Side-chain replacements in a minibinder against a DUF3223 domain-containing protein

A phenylalanine on a target helix, surrounded by lysines and aliphatic side chains, was the most distinctive residue of the site studied here. The target was a DUF3223 domain-containing protein from Comamonadaceae, possibly represented by a single domain, and the binder was a helical miniprotein of 86 residues. All structures and reported effects on binding came from computation, not from experiment.

Target sequence: MAKSVTLTKSGRHWNTQTEARAHFSEMLGRYRKGQAVPIGKDHDDLLALLEIYDVSGSKRGCGVASFFLDEDREHEGNTNCFYVRRTDGSSEDFSVHKAAIFVSKLQSKK

Starting binder sequence: SLHKRLRKLIKKAQKLAREAAGSEEGREIAEELLRAMLEIVLEMLDKGEITRKQKERYADDILELMNAFDVEDDEIFNLHIRVLAN

Computed backbone of the complex, before any changes:
């Protein structure tokens, strides 16, 4: 299914959901456990994705300070996920795989 | 319990996805299951019988199933959005 994904705020467009998921899967592979995502293109892409995915705002909470990679404590081992670091120092897991699916379906309804 | 009913439906749909995700009959059955799942989550939210983390996990599992079956039904996705917005 050719469901495009557009992240206007970071200037990204993919013609298919598969391409968008591949982008974020490749991004996951560039970081090690505990490594912060520096300000730049990856940070901008993660923020743009989160702002669409986080419908209620509960993942962003009091505000986004940064993103980092660490072990996915909620699924069986040897997997990593991005986390959002909030401005109060708290953190929340952020599945870019699920978020890309969500944005693709949301944008295909128009 | 509503949690027990929901887990049974999710498990049934996950099994169906492994066996029949590419068929029209499988997609039609999945749509019925997905609608039922989302309505149960909304009921639990209305009754205060579900935490935010539980809601998020159920919603994520349901989204993955919608994607696996290539469900394009707008009404079902609108229910998913209602769950997330709660």
């Amino acid at each position: 299914m050719a469901k495009s994904v557009t992240l206007t705020k970071s200037g990204r467009h993919w013609n298919t959901q598969t391409e968008a998921r591949a982008h974020f899967s490749e991004m996951l592979g560039r970081y090690r456990k505990g490594q912060a995502v520096p300000i730049g293109k990856d940070h901008d892409d993660l923020l743009a994705l989160l702002e669409i995915y986080d419908v209620s705002g509960s993942k962003r909470g009091c505000g986004v300070a940064s993103f980092f990679l660490d072990e996915d404590r909620e699924h069986e081992g040897n997997t990593n996920c991005f986390y959002v670091r909030r401005t109060d120092g708290s953190s929340e897991d952020f599945s870019v795989h699920k978020a890309a699916i969500f944005v693709s379906k949301l944008q295909s309804k128009k | 319990s509503l949690h027990k009913r929901l887990r049974k439906l999710i498990k049934k749909a996950q099994k169906l996805a492994r066996e029949a995700a590419g068929s029209e009959e499988g997609r039609e059955i999945a749509e019925e299951l997905l609608r039922a799942m989302l309505e149960i989550v909304l009921e639990m939210l209305d009754k205060g019988e579900i935490t935010r983390k539980q809601k998020e996990r159920y919603a994520d599992d349901i989204l993955e199933l919608m994607n696996a079956f290539d469900v394009e039904d707008d009404e079902i996705f609108n229910l998913h959005i209602r769950v997330l917005a709660n």

In the starting model, the binder's third and fourth helices met around that phenylalanine, target F102. The third helix also reached a charged patch that included target K59, E74, E92 and D93. Each variant was made from the best design so far and compared with it.

Replacing D with L at position 60, in the binder's third helix, was predicted to destabilize the complex severely. The aspartate had hydrogen-bonded to target Y53 and rested against target K98. Leucine cannot form that bond, which may explain the result, although the variant could not be placed reliably enough to read its contacts. D60 was retained.

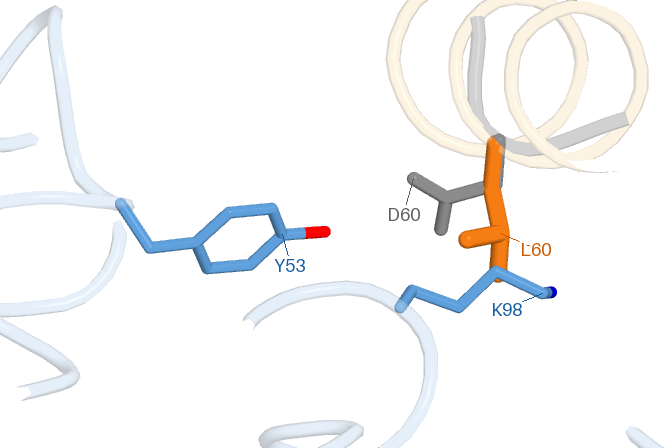
D to L at position 60, laid onto the earlier design's pose near target Y53 and K98, with the old side chain gray, the new one orange and target residues blue. Only one of the repeated predictions is pictured each time, with dashes for its possible hydrogen bonds; some don't hold up in repeat predictions, and the text doesn't count them.

With F to D at position 77, in the fourth helix, computed binding went down. The ring had lain against target F102, K105, L106 and K109. Aspartate formed a salt bridge with K105 and still touched K109, but lost F102 and L106. The charge pair apparently did not repay the loss of nonpolar contact, and the replacement was dropped.

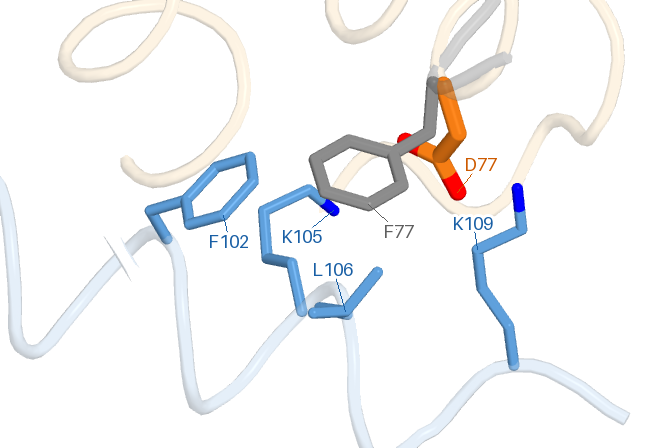
D in place of F at position 77, with target F102, K105, L106 and K109.

A variant combining L to D at position 63 with E to N at position 64 was predicted to be very harmful and was discarded. Binder L63 had nestled among target K98, I101 and F102, while E64 hydrogen-bonded to target H97. No dependable model of the new complex emerged. Burying a carboxylate in a nonpolar patch is usually costly, but the two effects could not be separated.

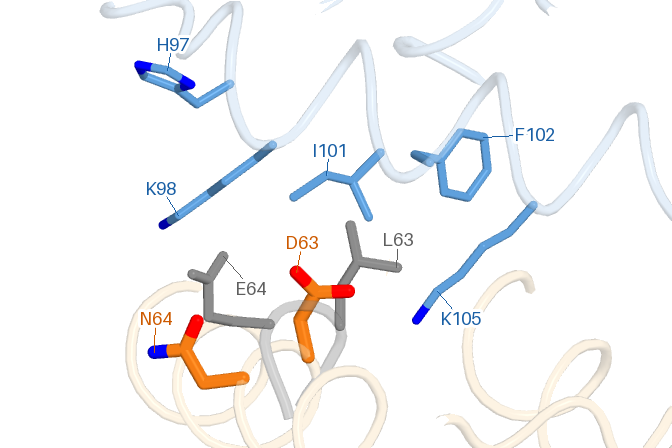
L to D at position 63 and E to N at position 64, with target H97, K98, I101, F102 and K105.

The replacement of N with Y at position 78 was predicted to weaken binding. Asparagine had hydrogen-bonded to target K109, whereas tyrosine found no lasting partner. The bulky ring seemed poorly suited to meeting the lysine's amino group, so asparagine stayed.

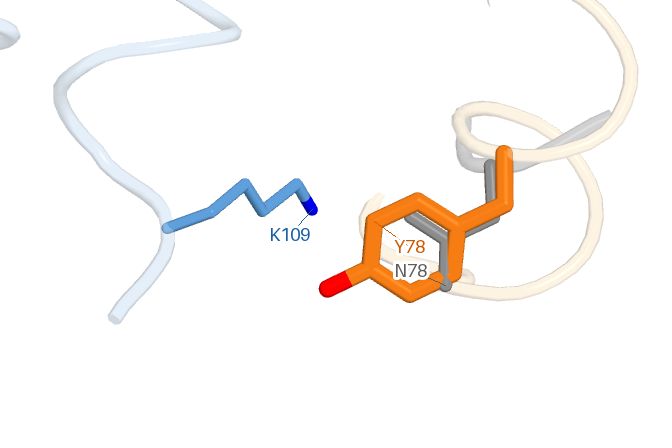
N to Y at position 78, near target K109.

Computed binding fell steeply when E to Y at position 64 was paired with L to Y at position 84. The original residues had supplied, respectively, the hydrogen bond to target H97 and nonpolar contact with target V55 and F102. Either large ring might have crowded the interface, but the variant's placement was too uncertain to tell. Neither was kept.

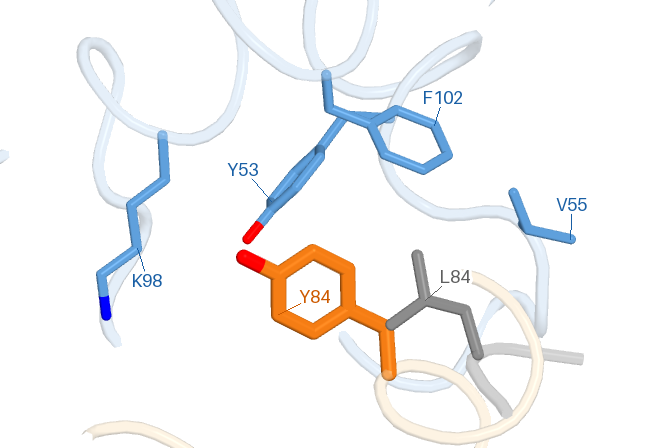
L to Y at position 84, with target Y53, V55, K98 and F102.

Exchanging L for I at position 63 was predicted to be harmless, with no clear gain. Isoleucine met target K98, I101 and F102 just as leucine had, suggesting that this patch accepted either shape of a medium-sized aliphatic side chain. The best design so far kept its leucine.

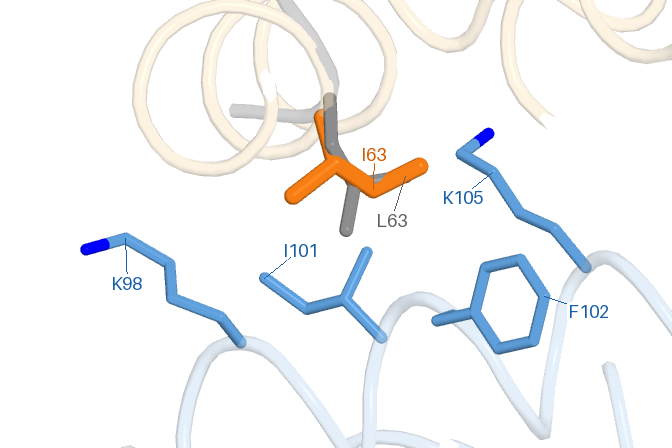
L to I at position 63, among target K98, I101, F102 and K105.

N to S at position 67 was predicted to weaken binding greatly and was rejected. This third-helix asparagine had hydrogen-bonded to target Q17 while lying against target I101. Serine was perhaps too short to do both, although there was no trustworthy model in which to check.

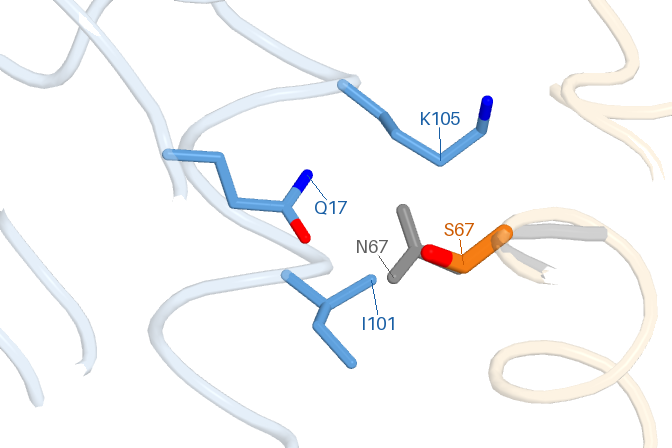
S in place of N at position 67, with target Q17, I101 and K105.

Changing R to P at position 57 was predicted to destabilize the complex. The salt bridge to target E74 disappeared, and neighboring binder E56 lost its bonds to target S58 and K59. Proline carries no charge and lacks the backbone NH that a helix needs, so it probably both removed an ion pair and disturbed the third helix. R57 remained.

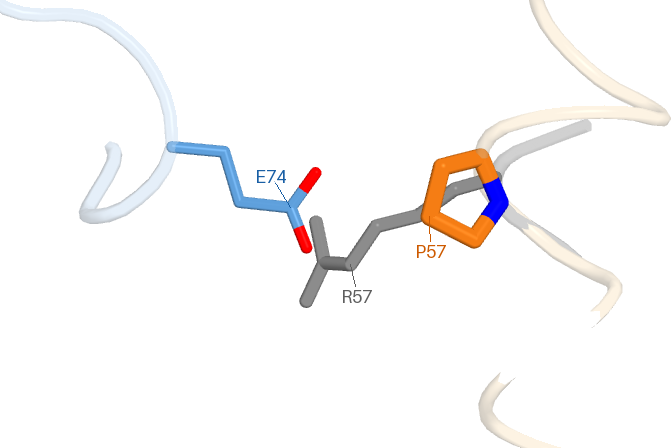
R to P at position 57, near target E74.

For L to R at position 2, in the first helix, computed binding went up. Neither residue made a persistent contact with the target. Elsewhere, binder R52 moved off target S58 and binder K53 approached the like-charged target K59, changes that did not explain the gain. This variant became the best design so far.

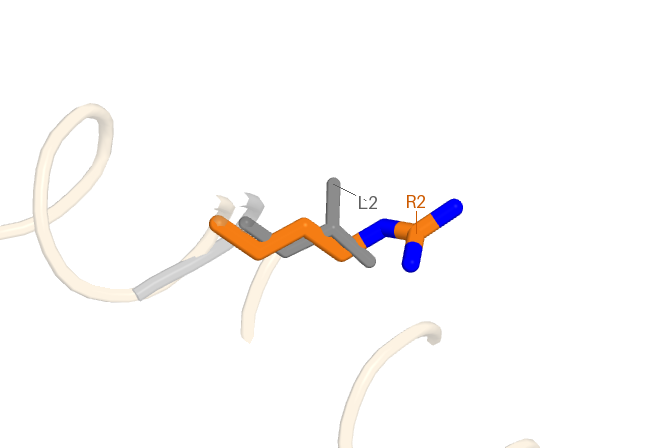
L to R at position 2, with no target residue close enough to be drawn.

D to V at position 70, in the loop between the third and fourth helices, was predicted to be harmful and was not adopted. Both residues only grazed target M1, so the immediate contacts offered little explanation. In the starting model, however, D70 had formed a salt bridge with target K3, an option that valine lacked.

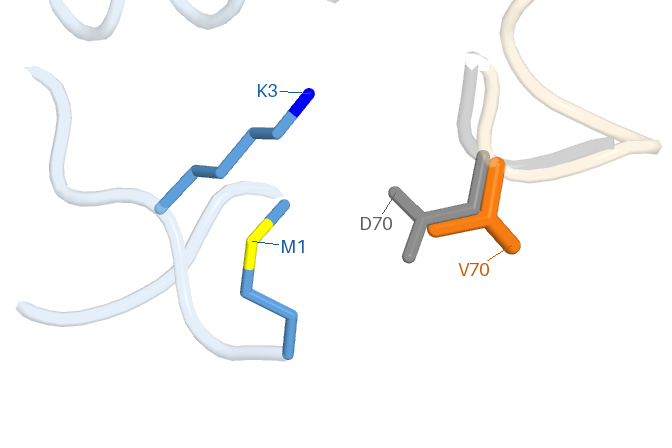
D to V at position 70, with target M1 and K3.

Replacing E with Q at position 64 lowered computed binding. Glutamate had hydrogen-bonded to target H97 and leaned against target K98. Glutamine lost the bond and only brushed K98, although binder D60 gained a salt bridge to that lysine. Because the two side chains are similar in size, the negative charge appeared to matter, and E64 was kept.

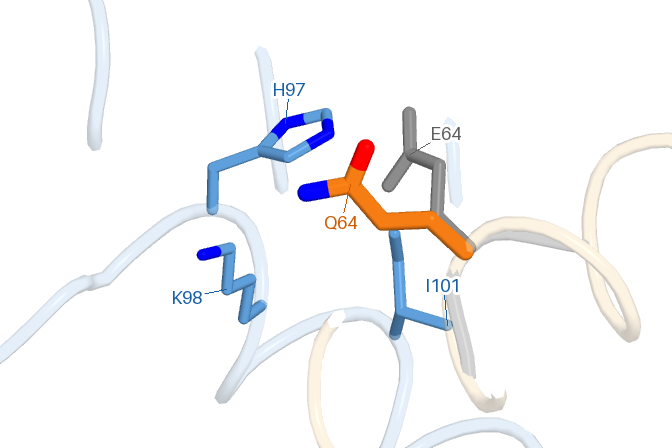
Q in place of E at position 64, with target H97, K98 and I101.

Together, F to M at position 77 and N to D at position 78 were predicted to stabilize the complex. Methionine preserved the contacts with target F102, K105, L106 and K109, while aspartate turned the hydrogen bond to K109 into a salt bridge. Binder M66 also settled against K105. Keeping nonpolar cover while adding an adjacent charge pair plausibly suited this lysine-rich helix, although neither replacement was tested alone. Both were carried forward.

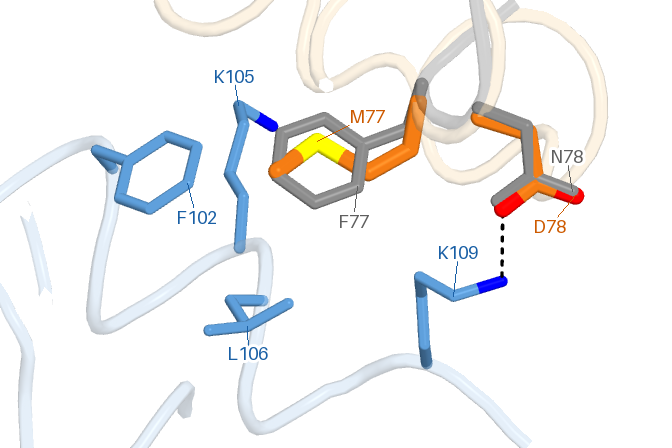
F to M at position 77 and N to D at position 78, with target F102, K105, L106 and K109.

N to Q at position 86, the binder's C terminus, left computed binding essentially unchanged. Neither amide engaged the target consistently. Binder R52 regained contact with target S58 and binder E72 paired with target K3, but without evident benefit, and the replacement was not retained.

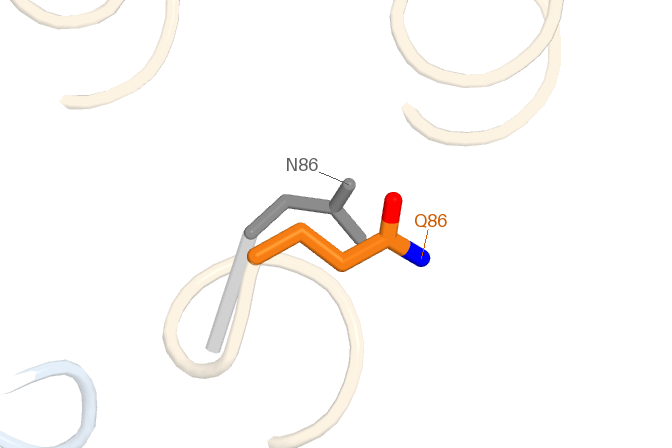
N to Q at position 86, with no target residue near enough to be drawn.

Replacing N with Y at position 67 was predicted to destabilize the complex strongly. Asparagine had hydrogen-bonded to target Q17 and touched target I101 and K105. Tyrosine lay against Q17, I101 and target R21 and hydrogen-bonded to R21, but gave up the Q17 bond and the K105 contact. Taken with the serine variant, this suggested a close fit for asparagine's size and amide group. N67 stayed.

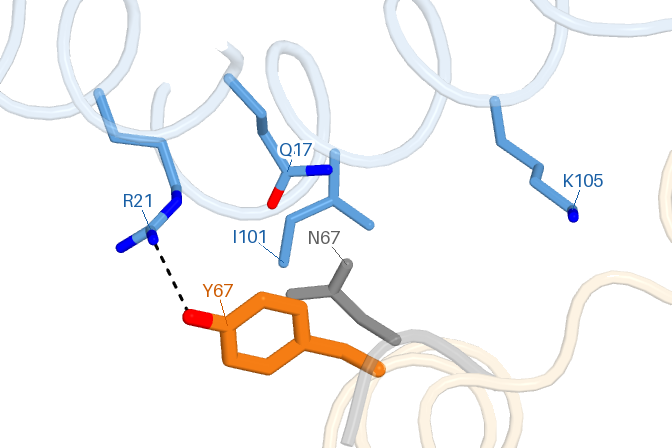
N to Y at position 67, with target Q17, R21, I101 and K105.

Introducing E to D at position 56 along with E to Y at position 72 was predicted to be highly harmful. Binder E56 had formed a salt bridge with target K59 while sitting near the acidic target E92 and D93, and binder E72 had only skimmed target K3. Shortening the first side chain or neutralizing the second could have upset these charged surroundings, but no reliable arrangement was obtained. Both replacements were abandoned.

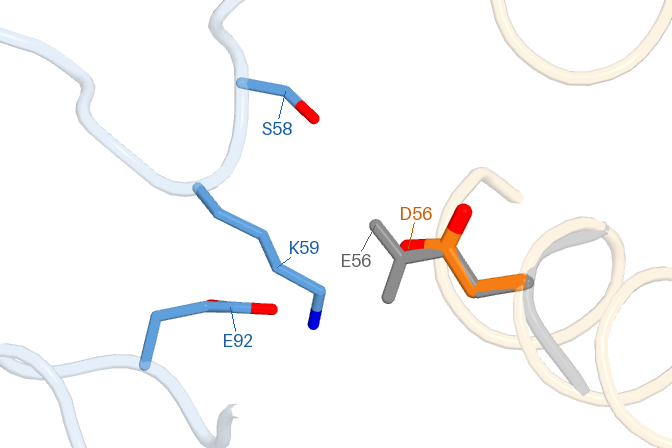
E to D at position 56, laid onto the earlier design's pose, with target S58, K59 and E92.

L to K at position 84, in the fourth helix, was predicted to strengthen binding. Lysine kept leucine's contacts with target V55 and F102, and also lay against target Y53 and hydrogen-bonded to its backbone. Its flexible hydrocarbon stem probably stood in for leucine while its amino group reached a new partner. Elsewhere, binder R52 gained a hydrogen bond to target S58 and binder I81 met target L106, while the salt bridges from binder K53 to target E92 and binder E56 to target K59 were lost. The variant became the best design so far.

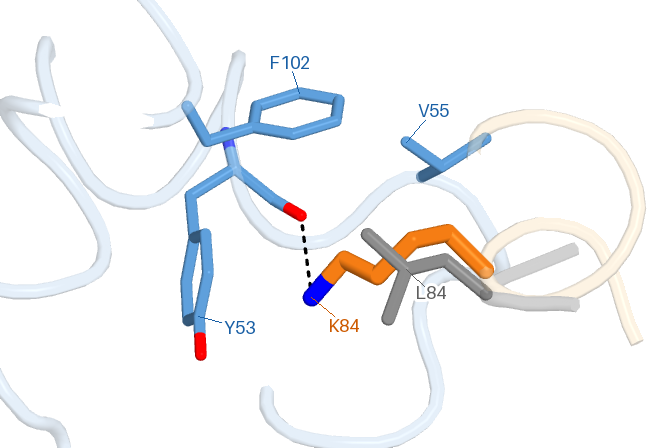
L to K at position 84, with target Y53, V55 and F102.

With A to H at position 85 and N to L at position 86, computed binding dropped sharply. Alanine had lightly touched target V55 and S56, and asparagine had just reached S56. Histidine rested against V55, while leucine stayed clear of the target. These small changes did not account for so large a loss, and the pair was discarded.

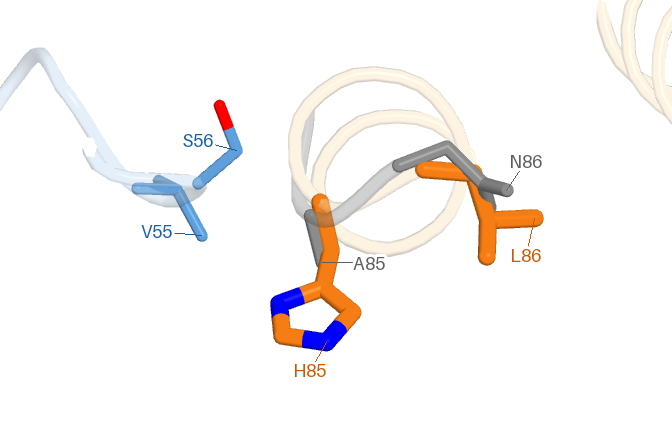
A to H at position 85 and N to L at position 86, with target V55 and S56.

The replacement of I with F at position 81 was predicted to weaken binding and was not kept. Isoleucine had touched target F102, L106 and K109. Phenylalanine kept F102 and L106 and exchanged K109 for target V55, while binder M77 lost its contacts with F102 and L106. The larger ring seemed to reach further at its neighbor's expense.

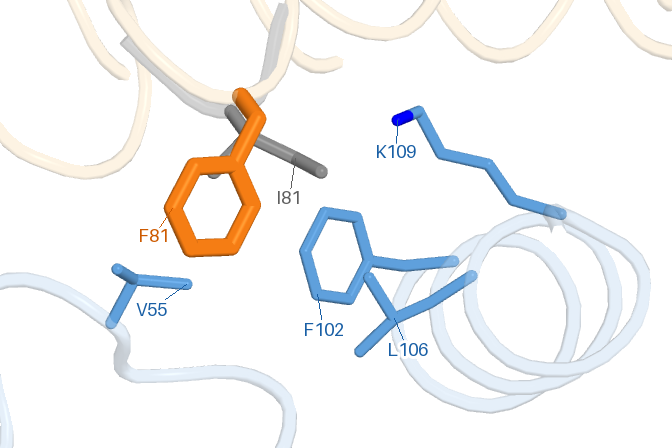
I to F at position 81, with target V55, F102, L106 and K109.

The best design overall carried L to R at position 2, F to M at position 77, N to D at position 78 and L to K at position 84. It was predicted to bind far more strongly than the starting design, with a confidently modelled interface.

Final binder sequence: SRHKRLRKLIKKAQKLAREAAGSEEGREIAEELLRAMLEIVLEMLDKGEITRKQKERYADDILELMNAFDVEDDEIMDLHIRVKAN

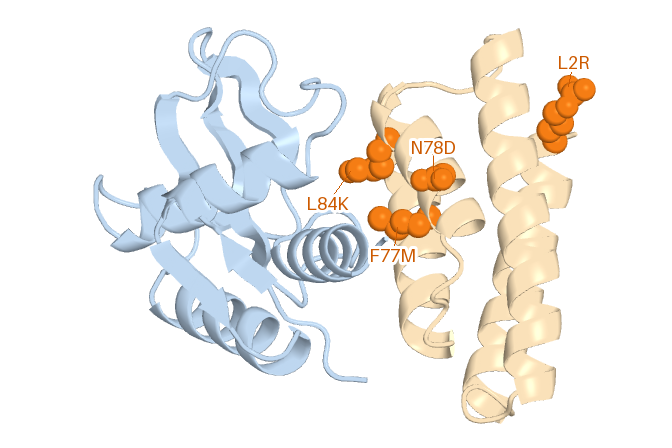
The whole final complex, with the target pale blue, the binder pale orange and the side chains that differ from the start as orange spheres.

Overall, the predictions favored a fitted nonpolar core around target F102, I101 and L106. On the binder, this meant L or I at position 63, a sizable nonpolar residue such as M or F at position 77, and I rather than F at position 81, with H80 also touching F102. At position 84 they favored lysine, which covered target V55 and F102 and reached the backbone of target Y53.

Around that core, the predictions favored specific polar partners: binder D60 for target Y53, binder E64 for target H97, binder N67 for target Q17 and binder R57 for target E74. Acidic residues at binder positions 70 and 78 complemented target K3 and K109, although D78 was assessed only alongside M77. R at position 2 was favored for reasons the contacts did not reveal. The predictions argued against trading core contact for charge, placing proline in the third helix, neutralizing positions 60, 64 or 70, shortening N67, and putting aromatic rings at positions 67, 78 or 81.